The surface covered by the binder was a patch of loops, with adjoining strands and helices, on a YubB ferredoxin-like domain-containing protein from Bacteroidales. It presented a mixture of aromatic side chains, charged groups and exposed backbone. The binder was a nanobody (VHH) with three variable loops, CDR1 to CDR3. All complexes were modeled, and the binding outcomes were predicted from them rather than measured.

Target sequence: MANYCDSTYKITGDASELDALIALMRKLEKEKENGTWVGHIVEALHGSSPKHLYMRGWWEELEREKDCIKFRLESAWEPLYETWDFICKKFNTLQAYFIGEEPGCEVFQKRANEEKGWFLDKFYVNACTPDGEYINEYFTDIDEAYRYIERISDTNIITAHQVEALNLTWNEENEDAYIYLHEFKEV

Starting nanobody: QVQLQESGGGLVQPGGSLRLSCAASGFTLSDGMAYWVRQAPEKGLEWVSTIRLLRGRTYYKDSVKGRFTVSRDNAKNTLYLQMNSLKPEDAAQYYCAKDLVQPPFRDDDDFPFDYRGQGTQVTVSS

Folding the sequences together gives this model.
Amino acid sequence: MANYCDSTYKITGDASELDALIALMRKLEKEKENGTWVGHIVEALHGSSPKHLYMRGWWEELEREKDCIKFRLESAWEPLYETWDFICKKFNTLQAYFIGEEPGCEVFQKRANEEKGWFLDKFYVNACTPDGEYINEYFTDIDEAYRYIERISDTNIITAHQVEALNLTWNEENEDAYIYLHEFKEV
Amino acid sequence: QVQLQESGGGLVQPGGSLRLSCAASGFTLSDGMAYWVRQAPEKGLEWVSTIRLLRGRTYYKDSVKGRFTVSRDNAKNTLYLQMNSLKPEDAAQYYCAKDLVQPPFRDDDDFPFDYRGQGTQVTVSS
Repeated sequence: MANYCDSTYKITGDASELDALIALMRKLEKEKENGTWVGHIVEALHGSSPKHLYMRGWWEELEREKDCIKFRLESAWEPLYETWDFICKKFNTLQAYFIGEEPGCEVFQKRANEEKGWFLDKFYVNACTPDGEYINEYFTDIDEAYRYIERISDTNIITAHQVEALNLTWNEENEDAYIYLHEFKEV
Repeated sequence: QVQLQESGGGLVQPGGSLRLSCAASGFTLSDGMAYWVRQAPEKGLEWVSTIRLLRGRTYYKDSVKGRFTVSRDNAKNTLYLQMNSLKPEDAAQYYCAKDLVQPPFRDDDDFPFDYRGQGTQVTVSS
């Protein structure tokens, strides 16, 4: 089983180019077997792919918004931003932004758009408390993440190492308990 | 004929080290993904590590991160798994695997690879 990465993408640029790209994507959805496979776009635009591209990704929930194309991407191992950059390069104005995660491989990657306010979260707290409460919380600031962890654990937290120590303490208390603090890496 | 041959397994004490090898024949380890997976008795296959061969980007299961290192020797067409600080829970039959194509399908099977070898046994006794 590949570890599947889950990403949210937004592509912005001139409306005419956005319309051309989404029209191609919609056409592929209708006409091709496994029509949401990203490789179909690469083949349609370029005829072939460079060896460095990884194309095992399938889009879902494709939408045209006022100033972007939005979709979810399920992909093997990584968010595939290199492949989407390759797709966008066939156009003059398109730029891809995303946030993607695969916790099992510690893949947390993003490309934010500060001007548009897209994908600004930088930190992710994933936990199951000793009492069995599941937590999935996102933060733009490390101190906000630390203050949140302090509230749920009644433990002073000022470093990532202390979160690691808390994880070990919780796991000792309850073998199903854990707490992880992840950082999204800007690419 | 495409083949993968694993070797280097054995018996080791907890905290010990082993280096597994995976010799490829019939194709070159040059692009795509290669994998290490393992199977303990009465358990399913478990993913261990992945290497994106062209650029060498690596991925690891959390439980082995920092202890295991995947690498490749192009001249010998061989993939390696260096295993340090071995624990009893690491005991398993270890396989290397390769995907030779990028299919347009999601793989609903447990592991989306075209080939794997016969495996090599790692035993950790305390």

Residues were numbered sequentially along each chain, not by an antibody scheme. Each step introduced one or more mutations into the template, meaning the best nanobody up to that point.

Step 1 applied D99E+P103T+F105S to CDR3. The original residues made only marginal contacts with the target: D99 with Y54, P103 with W37, R56 and W58, and F105 with N34, R56 and W58. Computed binding went up, and the variant became the template. E99 and S105 remained marginal, but T103 formed a backbone hydrogen bond to target W37, and binder D31 came to rest against target K51. Threonine has the backbone NH that proline lacks, which may have contributed, although this step did not separate the mutations.

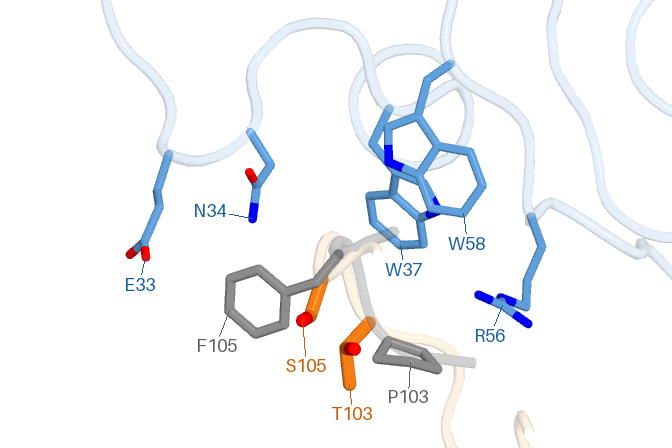
F105S and P103T near target N34, W37, R56 and W58, with old side chains in gray, new ones in orange and target residues in blue. These views use one predicted model apiece and draw its polar contacts as dashes; only those that persist from model to model count as bonds in the text.

Step 2 tested D31Q+Y59I+R106D. In the template, D31 lay against target K51, Y59 covered target W77, C105 and V107, and R106 leaned on target W58 while forming a salt bridge with target E74. The variant was far inferior by the score and was discarded. It could not be placed reliably on the target, so its contacts were unknown. Losing an aromatic ring and putting an acid near target E74 were both plausible causes.

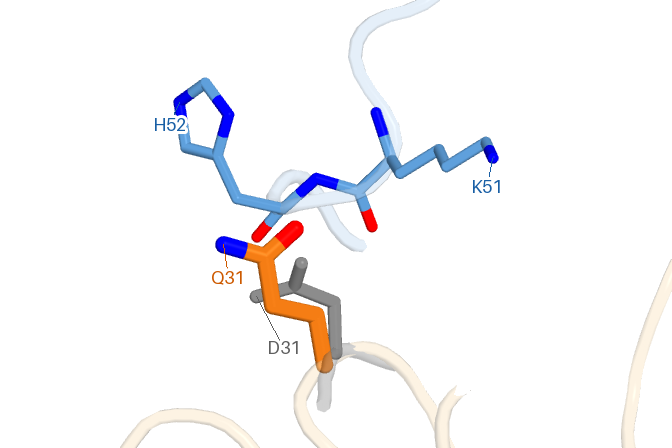
D31Q beside target K51 and H52, with the variant overlaid on the template's pose.

In step 3, Y35V+E99W replaced a CDR1 tyrosine that rested on target W77 and a glutamate that only grazed target Y54 and R56. The pair was predicted to be very harmful, and the template was retained. Modeling gave no trustworthy arrangement of the complex. Valine may have been too short to reach target W77, or tryptophan too bulky for the base of CDR3.

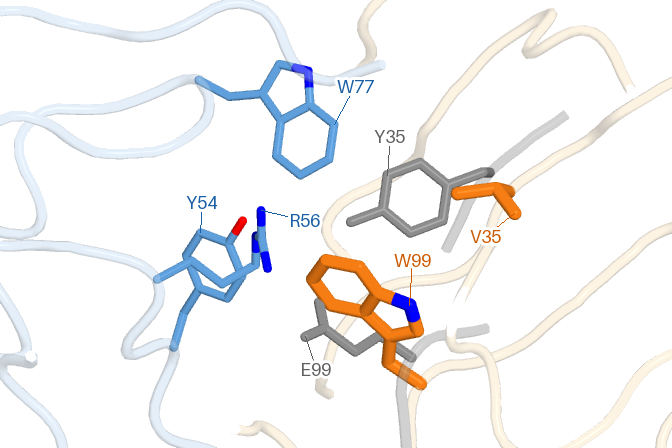
E99W and Y35V with target Y54, R56 and W77.

Step 4 introduced S105I+R106K. S105 had brushed target N34, R56 and W58, while R106 engaged target W58 and E74. Computed binding was essentially unchanged, so the mutations were not adopted. K106 preserved the salt bridge to target E74 and lay against target Y4 and W58, whereas I105 stayed peripheral. Lysine apparently could stand in for arginine, both offering a positive charge on a long aliphatic stem.

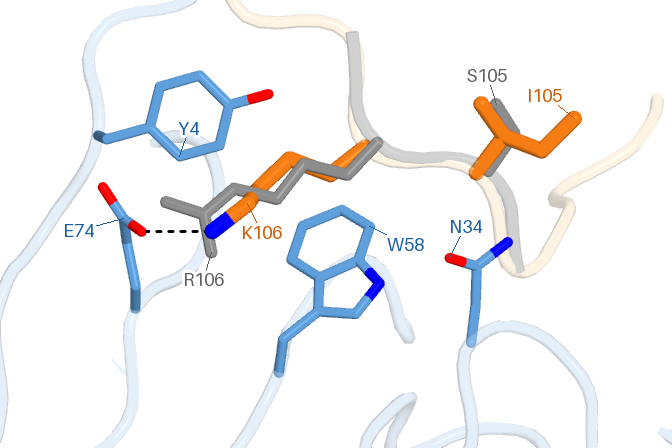
R106K and S105I among target Y4, N34, W58 and E74.

Step 5, S105D+F111M, changed the same serine together with a CDR3 phenylalanine that scarcely reached target M1. The combination was predicted to be harmless but brought no gain, and the template stood. D105 hydrogen-bonded to target N34 but also approached the negative charge of target E33, effects that may have canceled. M111 made as little contact as its predecessor.

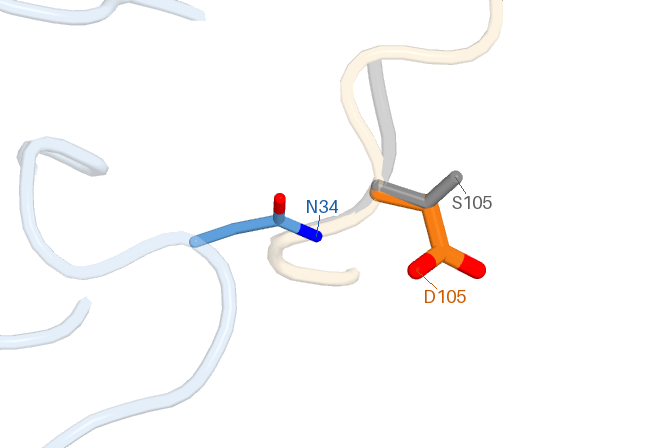
S105D next to target N34.

Step 6 made the single CDR2 mutation R55T, at an arginine that lay against target E82 and formed a salt bridge with it. The change was predicted to strengthen binding and was carried forward. T55 hardly touched target E82, and no new contact explained the gain. Since binder R52 and R57 also addressed this acidic patch, removing a neighboring arginine may have relieved crowding of positive charge.

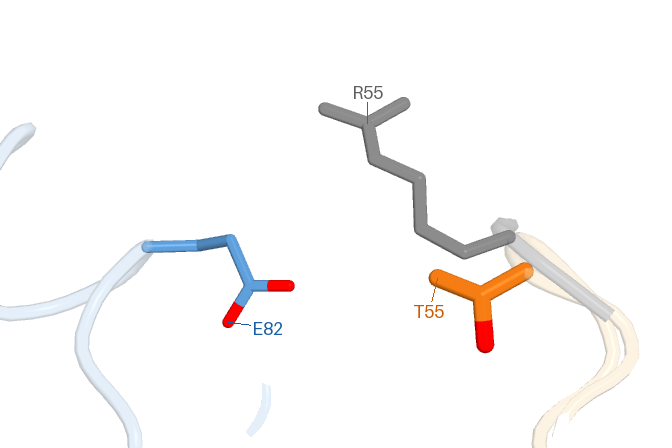
R55T next to target E82.

Step 7 combined D31Y+Q102W. D31 contacted target K51, while Q102 in CDR3 hydrogen-bonded to the backbone of target L53 and M55 and nestled against target Y54 and M55. Computed binding fell sharply, and neither mutation was kept. Y31 still met target K51, and W102 spread over target Y54, M55 and R56, but the hydrogen bonds of the glutamine were gone. Their loss was a likely cause, though a cost from Y31 could not be excluded.

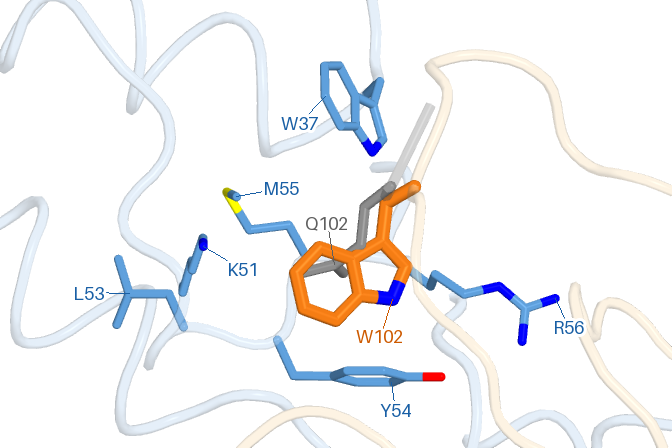
Q102W with target L53, Y54, M55 and R56.

In step 8, M33I+D108N altered a CDR1 methionine that spanned target Y54 and W77 and a CDR3 aspartate that skimmed target M1 and Y4. By the score, the variant was inferior to the template, which remained in place. I33 kept the contact with target Y54 but lost W77, and N108 only grazed target R56. The shorter, branched isoleucine probably could not bridge the two rings.

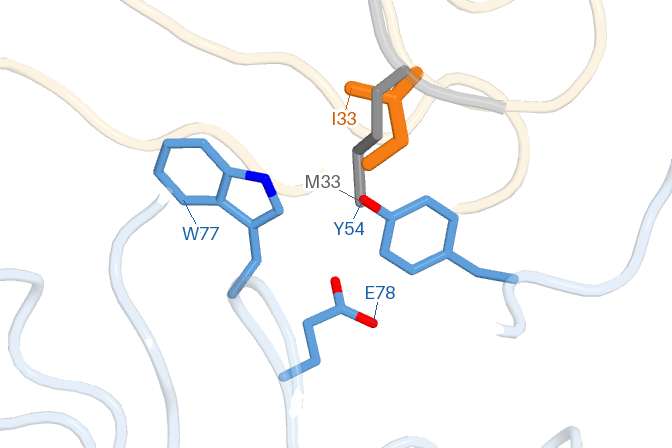
M33I with target Y54, W77 and E78.

Step 9 tested Y59G+S105R+D110G. Y59 in CDR2 contacted target W77, E78 and C105 and hydrogen-bonded to that glutamate. S105 lay loosely by target N34 and W58, and D110 shared a main-chain hydrogen bond with target M1. Together the mutations were predicted to weaken binding greatly, and they were dropped. G59 retained only a trace of contact with target C105, G110 lost the bond to target M1, and R105 remained peripheral. Removal of the tyrosine probably mattered, and the glycines may also have loosened the backbone.

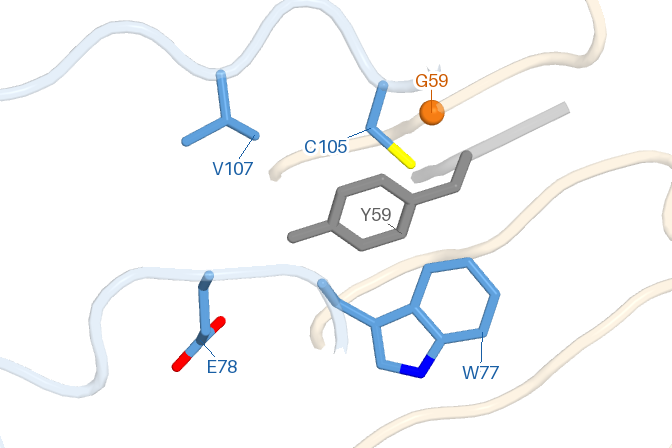
Y59G with target W77, E78, C105 and V107.

Step 10 examined D31Q alone, at the CDR1 aspartate adjoining target K51. Computed binding went down, so the template kept its aspartate. Q31 still lay against the same lysine, and the contacts did not account for the difference. A negative charge near target K51 may have been useful even without a salt bridge.

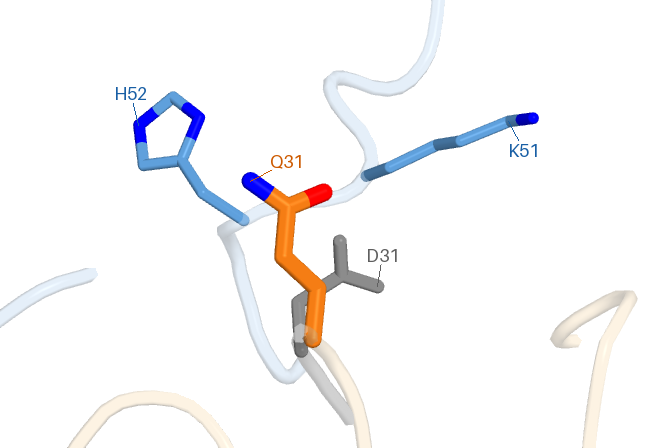
D31Q beside target K51 and H52.

In step 11, Q102F replaced the glutamine that bonded to the backbone of target L53 and M55. The mutation was predicted to be harmful and was not retained. F102 leaned on target Y54 and R56, but its ring could not reproduce those hydrogen bonds. As with tryptophan in step 7, aromatic packing seemed a poor substitute for an amide matched to exposed target backbone.

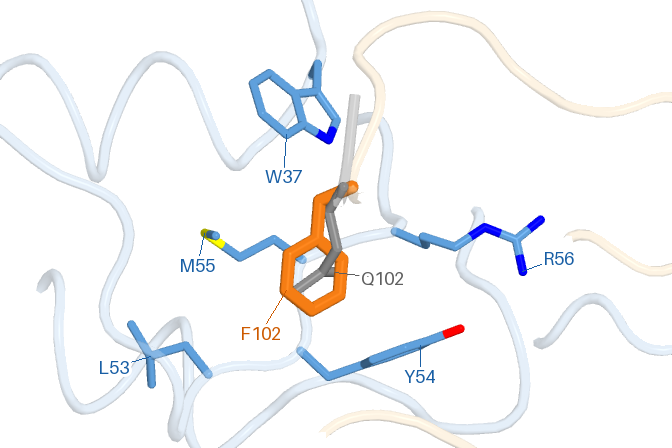
Q102F with target L53, Y54, M55 and R56.

Step 12 introduced M33F+E99D. M33 lay across target Y54 and W77, and in this template E99 hydrogen-bonded to target Y54. The result was markedly inferior by the score, leaving the template unchanged. F33 still touched both rings, whereas D99 lost the hydrogen bond and only brushed target Y54 and R56. Aspartate may have been too short, and rigid phenylalanine may have fitted less well than flexible methionine; the two effects were not resolved.

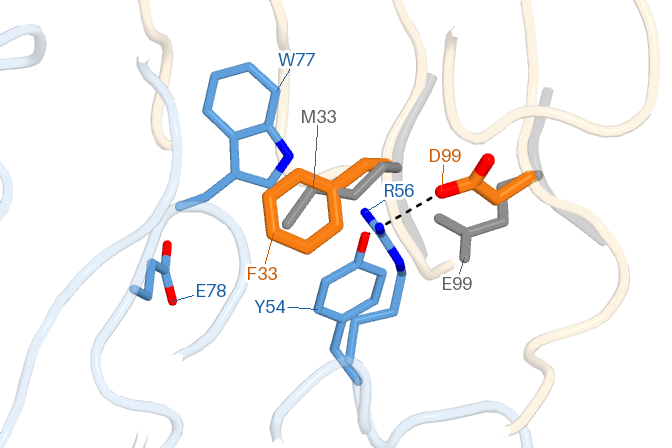
M33F and E99D with target Y54, R56, W77 and E78.

Step 13, T103P, restored the starting proline where threonine made a backbone hydrogen bond to target W37. Computed binding dropped steeply, and T103 was kept. P103 rested on target W37 without that bond, and neighboring binder Q102 lost both its hydrogen bond to target L53 and its packing against target Y54. Proline thus appeared to remove a donor and disturb the adjacent loop, which supported a role for P103T in step 1.

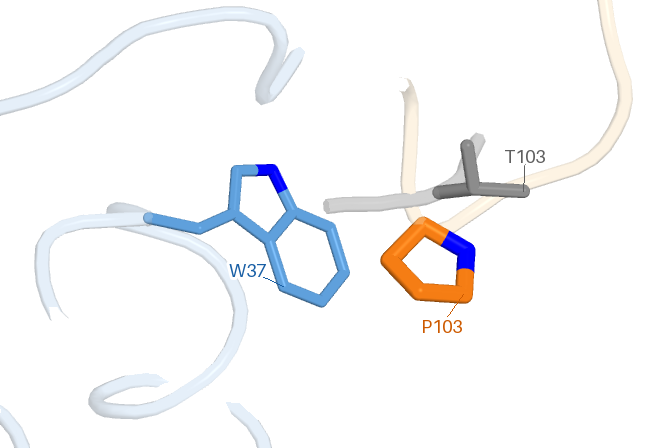
T103P beside target W37.

Step 14 applied T50L+R52N to CDR2. T50 touched target W77, and R52 formed salt bridges with target E78 and E82. This variant was superior by the score and became the template. L50 maintained the contact with target W77, and N52 hydrogen-bonded to target E78. Elsewhere, binder D31 reached target H52, M33 reached target E78, and R57 gained a hydrogen bond to target Y81. Leucine may have suited the tryptophan ring better, and the smaller asparagine may have let its neighbors settle closer, but neither was tested alone.

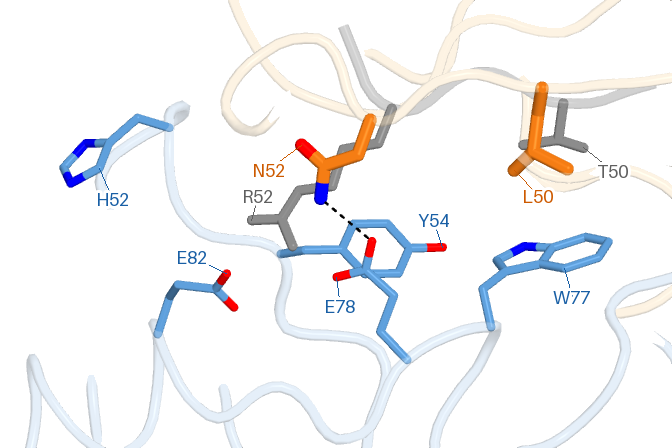
R52N and T50L with target H52, Y54, W77, E78 and E82.

Step 15 tested R57N, at the CDR2 arginine that paired with target E78 and E82 and hydrogen-bonded to target Y81. It was predicted to weaken binding and was rejected. N57 made a hydrogen bond to target E78 but lost the salt bridges and the bond to Y81. With binder R52 and R55 already replaced, the acidic patch had probably been deprived of its remaining positive partner.

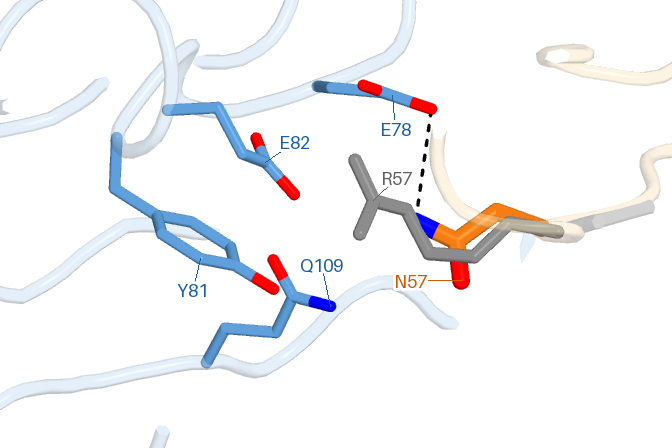
R57N with target E78, Y81, E82 and Q109.

The best design overall was the template from step 14, carrying T50L+R52N+R55T+D99E+P103T+F105S. It was far superior to the starting nanobody by the score, and its interface was modeled with confidence.

Final nanobody: QVQLQESGGGLVQPGGSLRLSCAASGFTLSDGMAYWVRQAPEKGLEWVSLINLLTGRTYYKDSVKGRFTVSRDNAKNTLYLQMNSLKPEDAAQYYCAKELVQTPSRDDDDFPFDYRGQGTQVTVSS

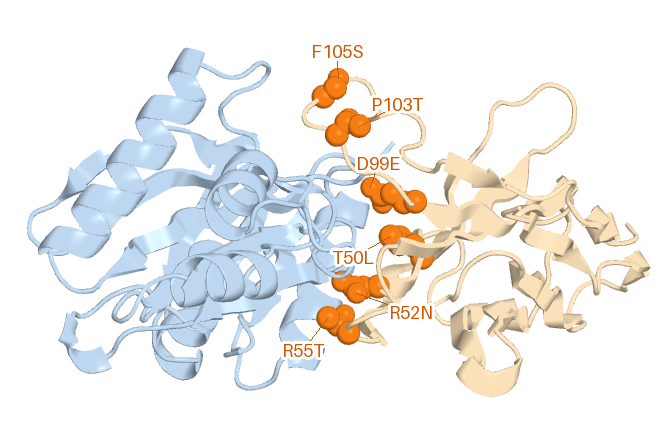
The whole final complex, with the target in pale blue, the binder in pale orange and side chains that differ from the start as orange spheres.

Taken together, the predictions favored a binder that surrounded target W77 with aromatic and hydrophobic side chains, here M33, Y35, W47, L50 and Y59. At the adjacent acidic patch of target E78 and E82, they favored an arginine at binder position 57 with smaller neutral residues at 52 and 55 over a cluster of arginines. Other preferred partners were aspartate at binder position 31 near target K51, glutamate at 99 reaching target Y54, and a long positive side chain at 106 facing target E74, although the evidence for the last two came from combined mutations.

In CDR3, the predictions favored hydrogen bonds involving backbone groups, with glutamine at 102 meeting target L53 and M55 and threonine at 103 meeting target W37. Binder positions 105 and 111 appeared more permissive. The changes to avoid, as computed, were proline at 103, aromatic rings at 102 and loss of charge at 31 or 57. Replacing M33 or shortening Y35 or Y59 also looked unfavorable, though each was tried only alongside other mutations.